# Shaping a nanobody against a halobacterial DUF5615 protein

The target, a DUF5615 domain-containing protein from Halobacteria: MQILCDQNVPQKYVDALSDTGGITVSTVREKLSADASDQEIAMYAADNDWVILTNDSDFFGDGREFGLLVYSQLEDPRPGEIIDAVQAIDSAYETNSEVVEVVPDGWV

The starting binder, a nanobody: QLQLVESGGGLVQAGGSMRLSCAASGSISTIAIGWHRQAPGKQRELVAAILRELIYLDDSVKGRFTISRDNTKNTVYLQMNSLKVEDTAVYYCARIGGPRPGRIYWGQGTQVTVSS

Predicted structure:
Amino acid sequence: MQILCDQNVPQKYVDALSDTGGITVSTVREKLSADASDQEIAMYAADNDWVILTNDSDFFGDGREFGLLVYSQLEDPRPGEIIDAVQAIDSAYETNSEVVEVVPDGWV
Amino acid sequence: QLQLVESGGGLVQAGGSMRLSCAASGSISTIAIGWHRQAPGKQRELVAAILRELIYLDDSVKGRFTISRDNTKNTVYLQMNSLKVEDTAVYYCARIGGPRPGRIYWGQGTQVTVSS
Repeated sequence: MQILCDQNVPQKYVDALSDTGGITVSTVREKLSADASDQEIAMYAADNDWVILTNDSDFFGDGREFGLLVYSQLEDPRPGEIIDAVQAIDSAYETNSEVVEVVPDGWV
Repeated sequence: QLQLVESGGGLVQAGGSMRLSCAASGSISTIAIGWHRQAPGKQRELVAAILRELIYLDDSVKGRFTISRDNTKNTVYLQMNSLKVEDTAVYYCARIGGPRPGRIYWGQGTQVTVSS
């Protein structure tokens, strides 16, 4: 699975995902820019088969052609819980664009 | 497999209100549920969706529709206010995404008819 972290994803999740084998990770800042619009991010993710990691509802709409992983900023889950959930989801899904899941709930 | 059943449709005058229900056979607390509609001669379109606290509303219904869920009843609601004739459609609820690519299972839907 390849995961594109939006601008608001805490660095602890980016770092933990980057240290995990079998997961490719990048950020919106690296692939686009720090001020990229949600539309630009969505188009990039769809064109390049990324699953977006976010806490933002703006990615959740009609005609979505990219995968979506949602975390709760308020619950502030531990990085290890996010990693375990992502690995379980990767094993359960065959197509990145079909992923629509909350992490870590229901997966750890 | 999760089963979803739509209800609550009917005939209503323009400017009126109606609430649709999507009753699930199991827990919906961690899955994405969407309300879609299909007007005669048009493609089915997503009008609202909910995933935990995240809510999507199509621009055509913002300010008029709200979506909510009751996890204790495994039910998603679509509250439709200030209804317009163009809201006339069959409304369907369905899970968005999910493991293994399966066909979206569309139920019978619930007819909403808005008269002037």

The site combines the target's helical Phe60 and strand residues Val70 and Val102 with acidic loop residues such as Glu75 and Asp105. The binder's CDR2 loop covers much of this surface, while CDR3 reaches target Ala92 and Tyr93. Numbering runs sequentially along each chain, not by an antibody scheme.

All structures and binding effects here are computed, and none has been measured. Each round makes one replacement in the template, the best binder so far.

## The Phe60 patch and CDR3

Problem: Binder Tyr56 rests against target Phe60 and Gly61. What happens when Y56F removes its hydroxyl?

Solution: Predicted stability is about the same, and the template stands. Phenylalanine keeps both contacts, suggesting that the ring does the packing. Elsewhere, binder Leu46 gains a backbone hydrogen bond to target Asp62, and binder Ala32 leaves target Phe60.

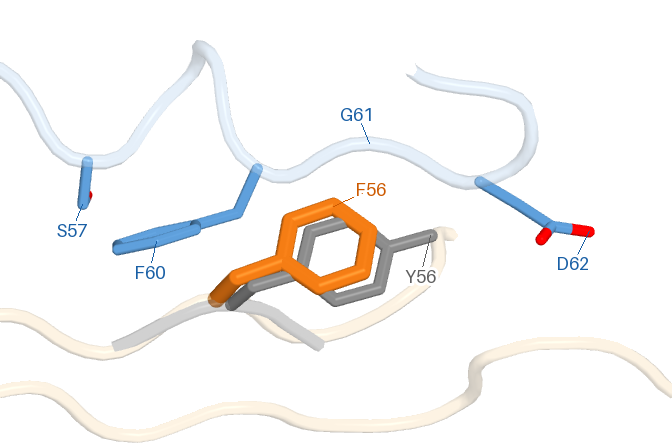
Y56F, with the old side chain in gray, the new in orange, and target Ser57, Phe60, Gly61 and Asp62 in blue. Dashes in these pictures mark polar contacts in a single prediction; the text follows the consensus of the predictions, so the two can differ.

Problem: Binder Arg100, in CDR3, makes no lasting contact with the target. What does R100L, exchanging charge for hydrocarbon, do?

Solution: The replacement is predicted to be neutral and is not kept. Leucine finds no steady partner either, which probably explains the indifference.

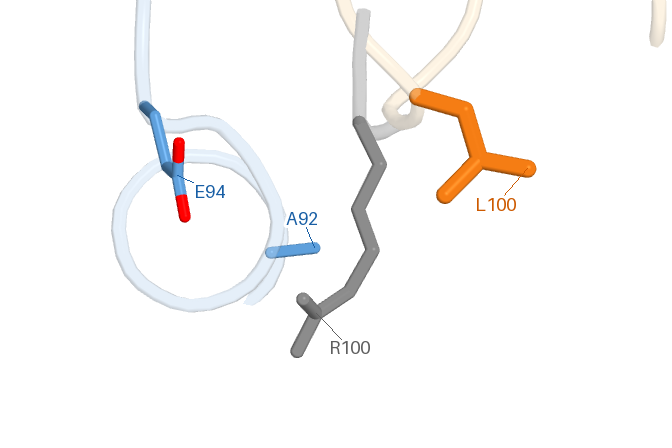
R100L, with target Ala92 and Glu94.

Problem: Next door, binder Pro99 sits against target Ala92 and Tyr93. How does the aromatic replacement P99Y fare?

Solution: It is predicted to destabilize the complex, so proline stays. Tyrosine only grazes target Tyr93, binder Gly98 loses its backbone hydrogen bond to that residue, and binder Leu46 and Leu54 lose some packing. The large ring may not fit where the compact proline does.

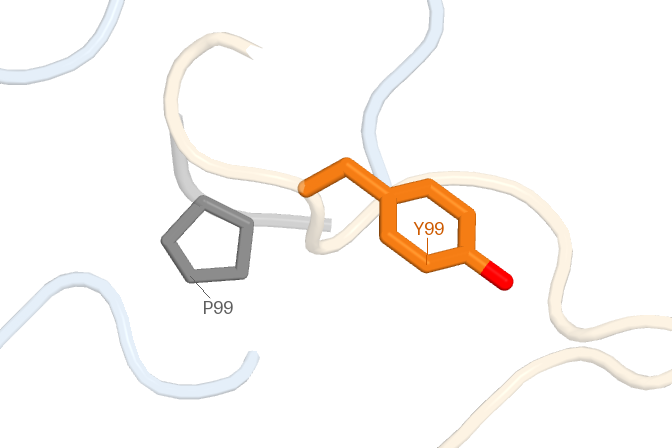
P99Y, with the old binder overlaid on the new pose and no target residue near enough to draw.

Problem: P99L offers an aliphatic side chain in place of the same proline, beside target Ala92 and Tyr93. What follows?

Solution: Destabilization is again predicted, and the template is unchanged. Leucine just brushes target Tyr93 and Glu101. Although backbone hydrogen bonds appear elsewhere, binder Ala32, Leu46 and Leu54 all lose packing, so bulk here seems to disturb how the whole binder sits.

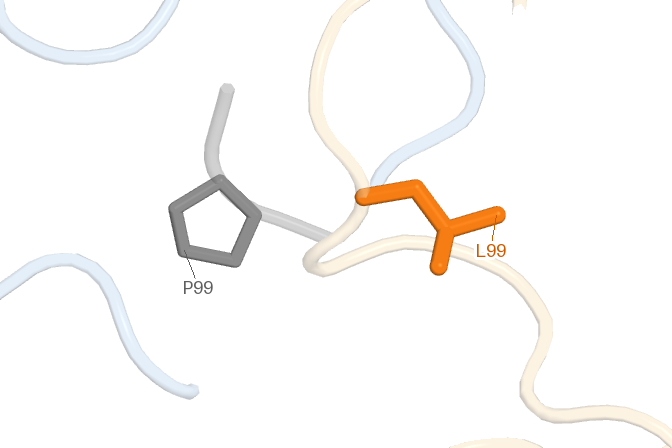
P99L, with the old binder overlaid on the new pose and no target residue within drawing range.

Problem: Binder Ala32, in CDR1, touches target Phe60 with only a methyl group for a side chain. What is the effect of A32L?

Solution: Leucine is predicted to stabilize the complex, and it enters the template. It reaches target Val100 as well as Phe60, probably filling hydrophobic space that alanine leaves open. Meanwhile, binder Leu46 gains a backbone hydrogen bond to target Asp62, and binder Leu54 moves off target Ser57 and Val70.

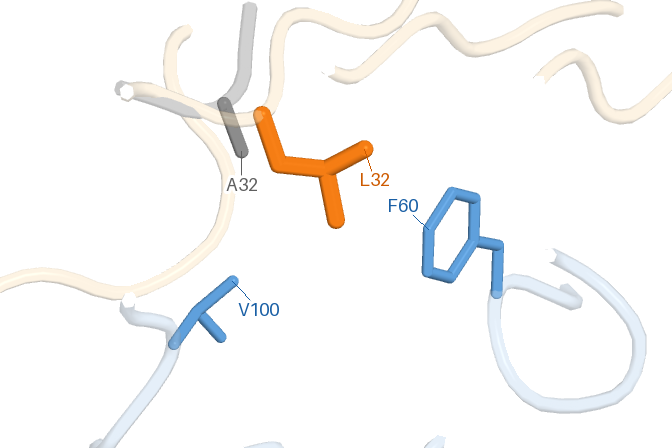
A32L, with target Phe60 and Val100.

Problem: Binder Gly97, in CDR3, lightly touches target Arg64, Glu98 and Val100. What if G97N gives it a polar side chain?

Solution: This is predicted to destabilize the complex, and glycine remains. Yet the asparagine makes a backbone hydrogen bond with target Arg64, binder Pro99 meets target Arg64 and Glu65, and binder Glu53 bonds to target Ser72. These gains do not explain the result; perhaps the loop needs glycine's backbone freedom.

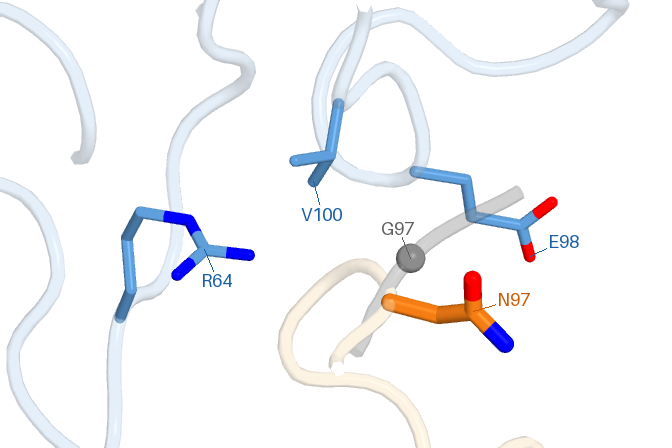
G97N, with target Arg64, Glu98 and Val100.

## CDR1 along the target strand

Problem: Binder Thr30 lies against target Val102. How does the complex respond to the negative charge of T30D?

Solution: Its predicted stability hardly moves, and threonine stays. Aspartate keeps the contact with target Val102 but sits near the like charge of target Asp105. Any repulsion is apparently small or offset.

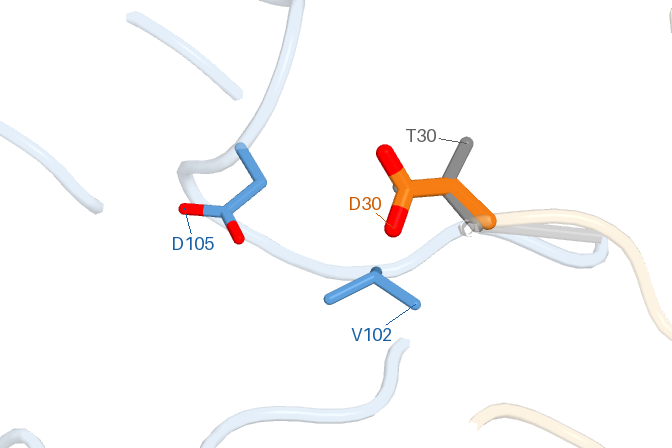
T30D, with target Val102 and Asp105.

Problem: T30L instead makes this neighbor of target Val102 larger and nonpolar. What do you expect?

Solution: The replacement is predicted to stabilize the complex and joins A32L in the template. Leucine contacts both Val102 and Asp105 of the target. Its longer reach plausibly covers more surface without bringing like charges together.

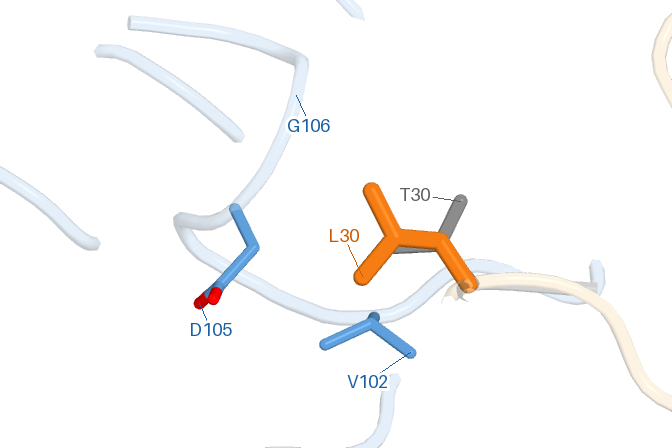
T30L, with target Val102, Asp105 and Gly106.

Problem: Binder Leu32 spans target Phe60 and Val100. With binder Leu30 now present, what does the reversal L32A do?

Solution: Going back is predicted to destabilize the complex, so leucine is retained. Alanine scarcely reaches either partner, and binder Leu30 loses target Val102, although binder Leu54 and Gly98 recover earlier contacts. This supports the idea that position 32 needs enough bulk to fill its space.

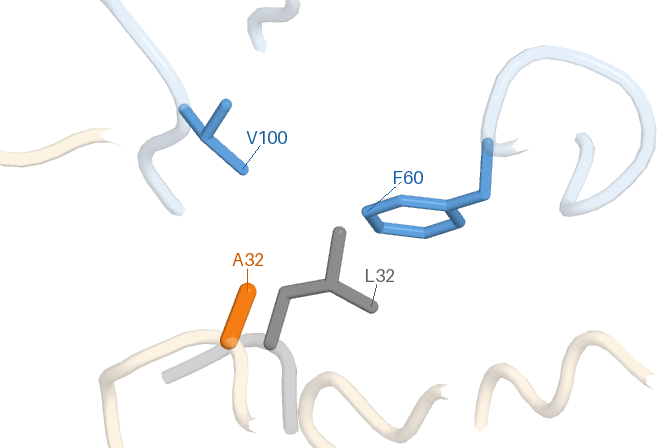
L32A, with target Phe60 and Val100.

## CDR2 and the surface beneath it

Problem: Binder Arg52 forms salt bridges with target Glu75 and Asp105 and leans on target Val102. What comes of R52Y?

Solution: It is predicted to destabilize the complex greatly, and arginine stays. Tyrosine lies against target Ser72 and Val102 and hydrogen-bonds to target Asp105, but the salt bridges vanish, and binder Leu30 loses target Val102. A neutral hydrogen bond appears to be a poor substitute for positive charge between carboxylates.

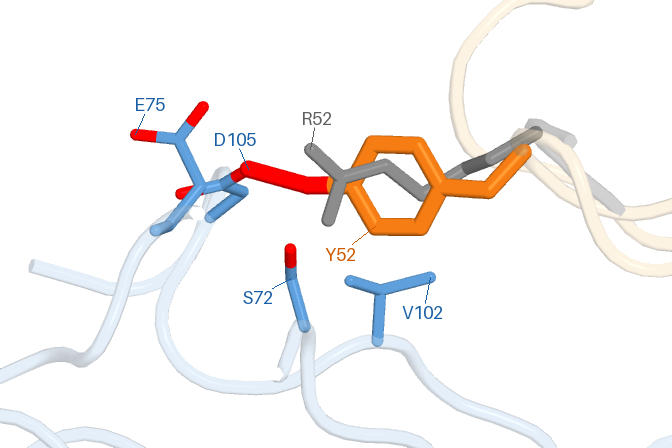
R52Y, with target Ser72, Glu75, Val102 and Asp105.

Problem: Binder Leu54 now nestles against target Asp56 and Phe60. What happens with L54Q, similar in size but polar?

Solution: Strong destabilization is predicted, and the replacement is dropped. Glutamine keeps only target Phe60. Its amide probably gives up contact with water without gaining a hydrogen bond to the target in return.

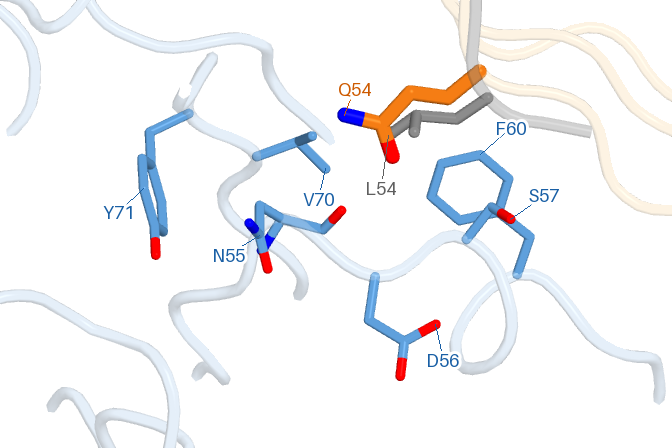
L54Q, with target residues including Asp56, Phe60 and Val70.

Problem: L54Y puts an aromatic ring in the same spot, by target Asp56 and Phe60. How does it compare with leucine?

Solution: Tyrosine too is predicted to destabilize the complex severely, leaving leucine in place. It touches target Asn55, Ser57, Phe60 and Val70, while binder Leu30 loses target Val102. The wider contact does not explain so large a penalty; the position may need leucine's shape as well as its nonpolar character.

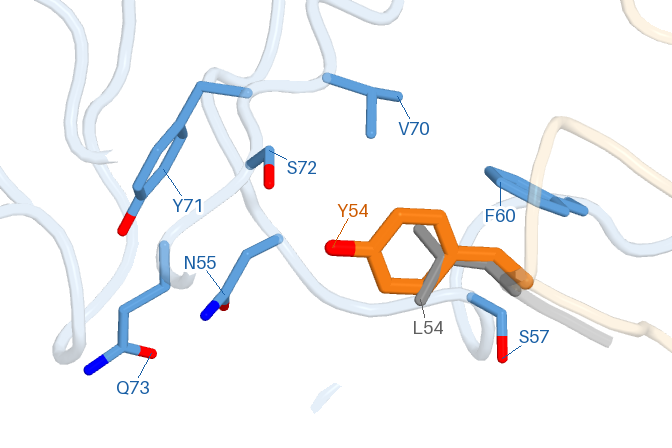
L54Y, with target residues including Asn55, Ser57, Phe60 and Val70.

Problem: Binder Leu51 sits among target Phe60, Val70 and Val102. What does the much larger side chain of L51W do there?

Solution: Tryptophan is predicted to stabilize the complex and becomes part of the template. The pose shifts, and the indole lies across target Val70, Tyr71, Ser72, Val102 and Asp105, hydrogen-bonding to that aspartate. Broad packing with a polar anchor is the likely benefit.

Its neighbors adjust too. Binder Leu32 trades target Val100 for Val102, binder Arg52 adds packing against target Glu75, and binder Glu53 hydrogen-bonds to target Ser72. Binder Leu30 and Leu46 give up target Val102 and Gly61, respectively.

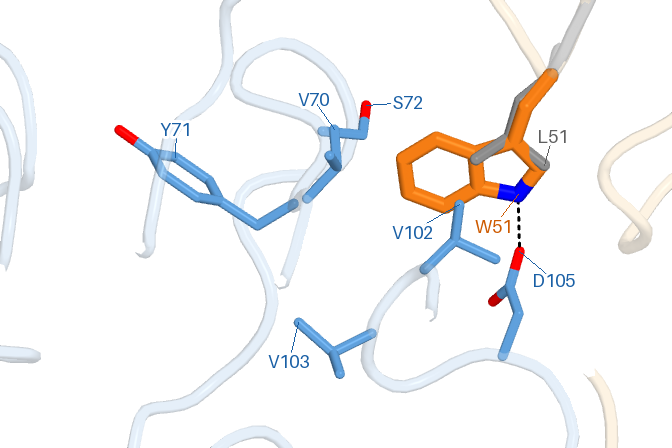
L51W, with the old binder overlaid on the new pose, beside target Val70, Tyr71, Ser72, Val102 and Asp105.

## CDR3 and CDR2 around the target strands

Problem: Binder Ile96, in CDR3, contacts target Val100. What follows when I96M makes it unbranched and more flexible?

Solution: No appreciable change in stability is predicted, and isoleucine stays. Methionine holds no steady contact, which suggests that this bit of packing contributes little.

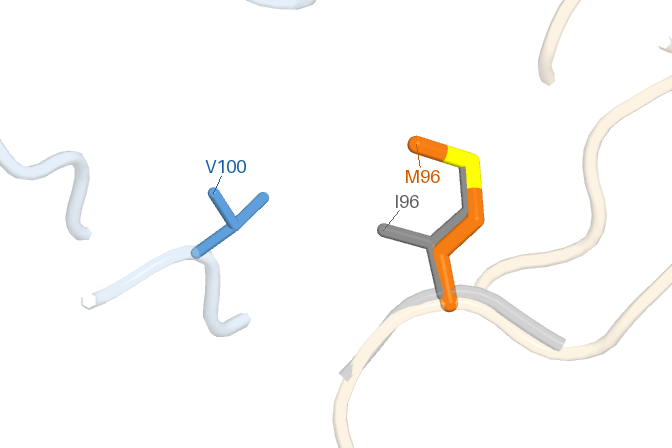
I96M, with target Val100.

Problem: Binder Trp51 covers target Val70, Tyr71, Ser72 and Val102 and bonds to target Asp105. How does the smaller aromatic of W51F perform?

Solution: It is predicted to destabilize the complex sharply, so tryptophan remains. Phenylalanine keeps target Val70, Ser72 and Val102 but loses Tyr71 and Asp105. Binder Leu54 gains packing, while binder Tyr56 leaves target Asp58. The indole's breadth and its NH donor may both matter, and this round cannot separate them.

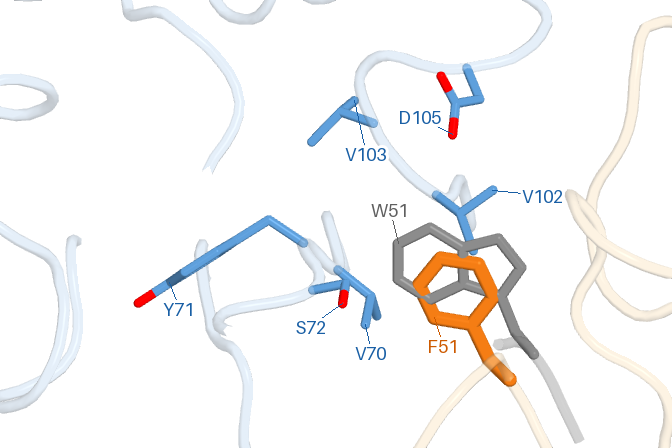
W51F, with target Val70, Tyr71, Ser72, Val102 and Asp105.

Problem: In the current pose, binder Pro99 only skims target Gly106 and Trp107. What does P99A do?

Solution: Predicted stability is essentially unchanged, and the template keeps proline. Alanine has no lasting contact, but there seems to be little to lose. Both the pose and the side-chain size differ from the earlier rounds at this position, so either could account for the tolerance.

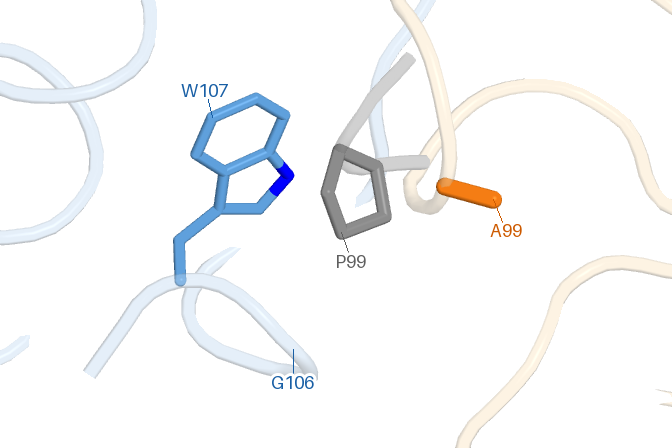
P99A, with target Gly106 and Trp107.

## The whole interface

The best design carries T30L, A32L and L51W, which together are predicted to stabilize the complex greatly relative to the start, with a confidently modelled interface.

Its sequence: QLQLVESGGGLVQAGGSMRLSCAASGSISLILIGWHRQAPGKQRELVAAIWRELIYLDDSVKGRFTISRDNTKNTVYLQMNSLKVEDTAVYYCARIGGPRPGRIYWGQGTQVTVSS

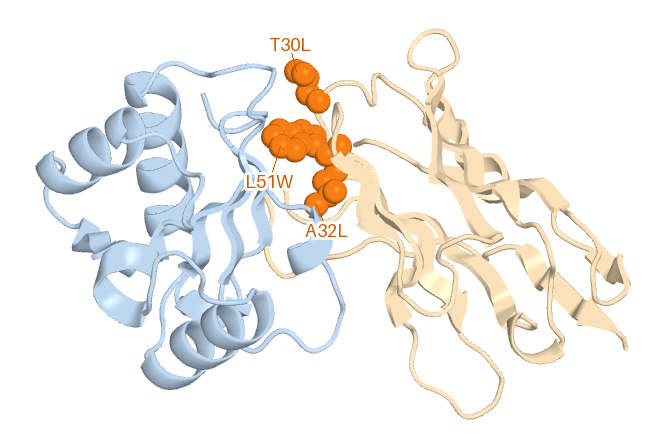
The final complex, with the target in pale blue, the binder in pale orange, and the side chains changed by T30L, A32L and L51W as orange spheres.

What does this target want from a binder? In CDR2, the predictions favor tryptophan at 51, covering target Val70 and Val102 while bonding to target Asp105, and a positive arginine at 52, bridging target Glu75 and Asp105. In CDR1, they favor leucine at 30, against target Asp105, and at 32, against target Phe60 and Val102. Either tyrosine or phenylalanine serves at binder position 56 in the starting pose. Leucine is strongly preferred at 54, although that comparison precedes the pose shift and it is not among the final contacts.

In CDR3, no replacement tried improves predicted stability. The predictions favor keeping binder Gly97 and, at least in the starting pose, avoiding bulk at 99. Above all, they argue against trading away the charge at 52, putting glutamine or tyrosine at 54, or shrinking the indole at 51 to a phenyl ring.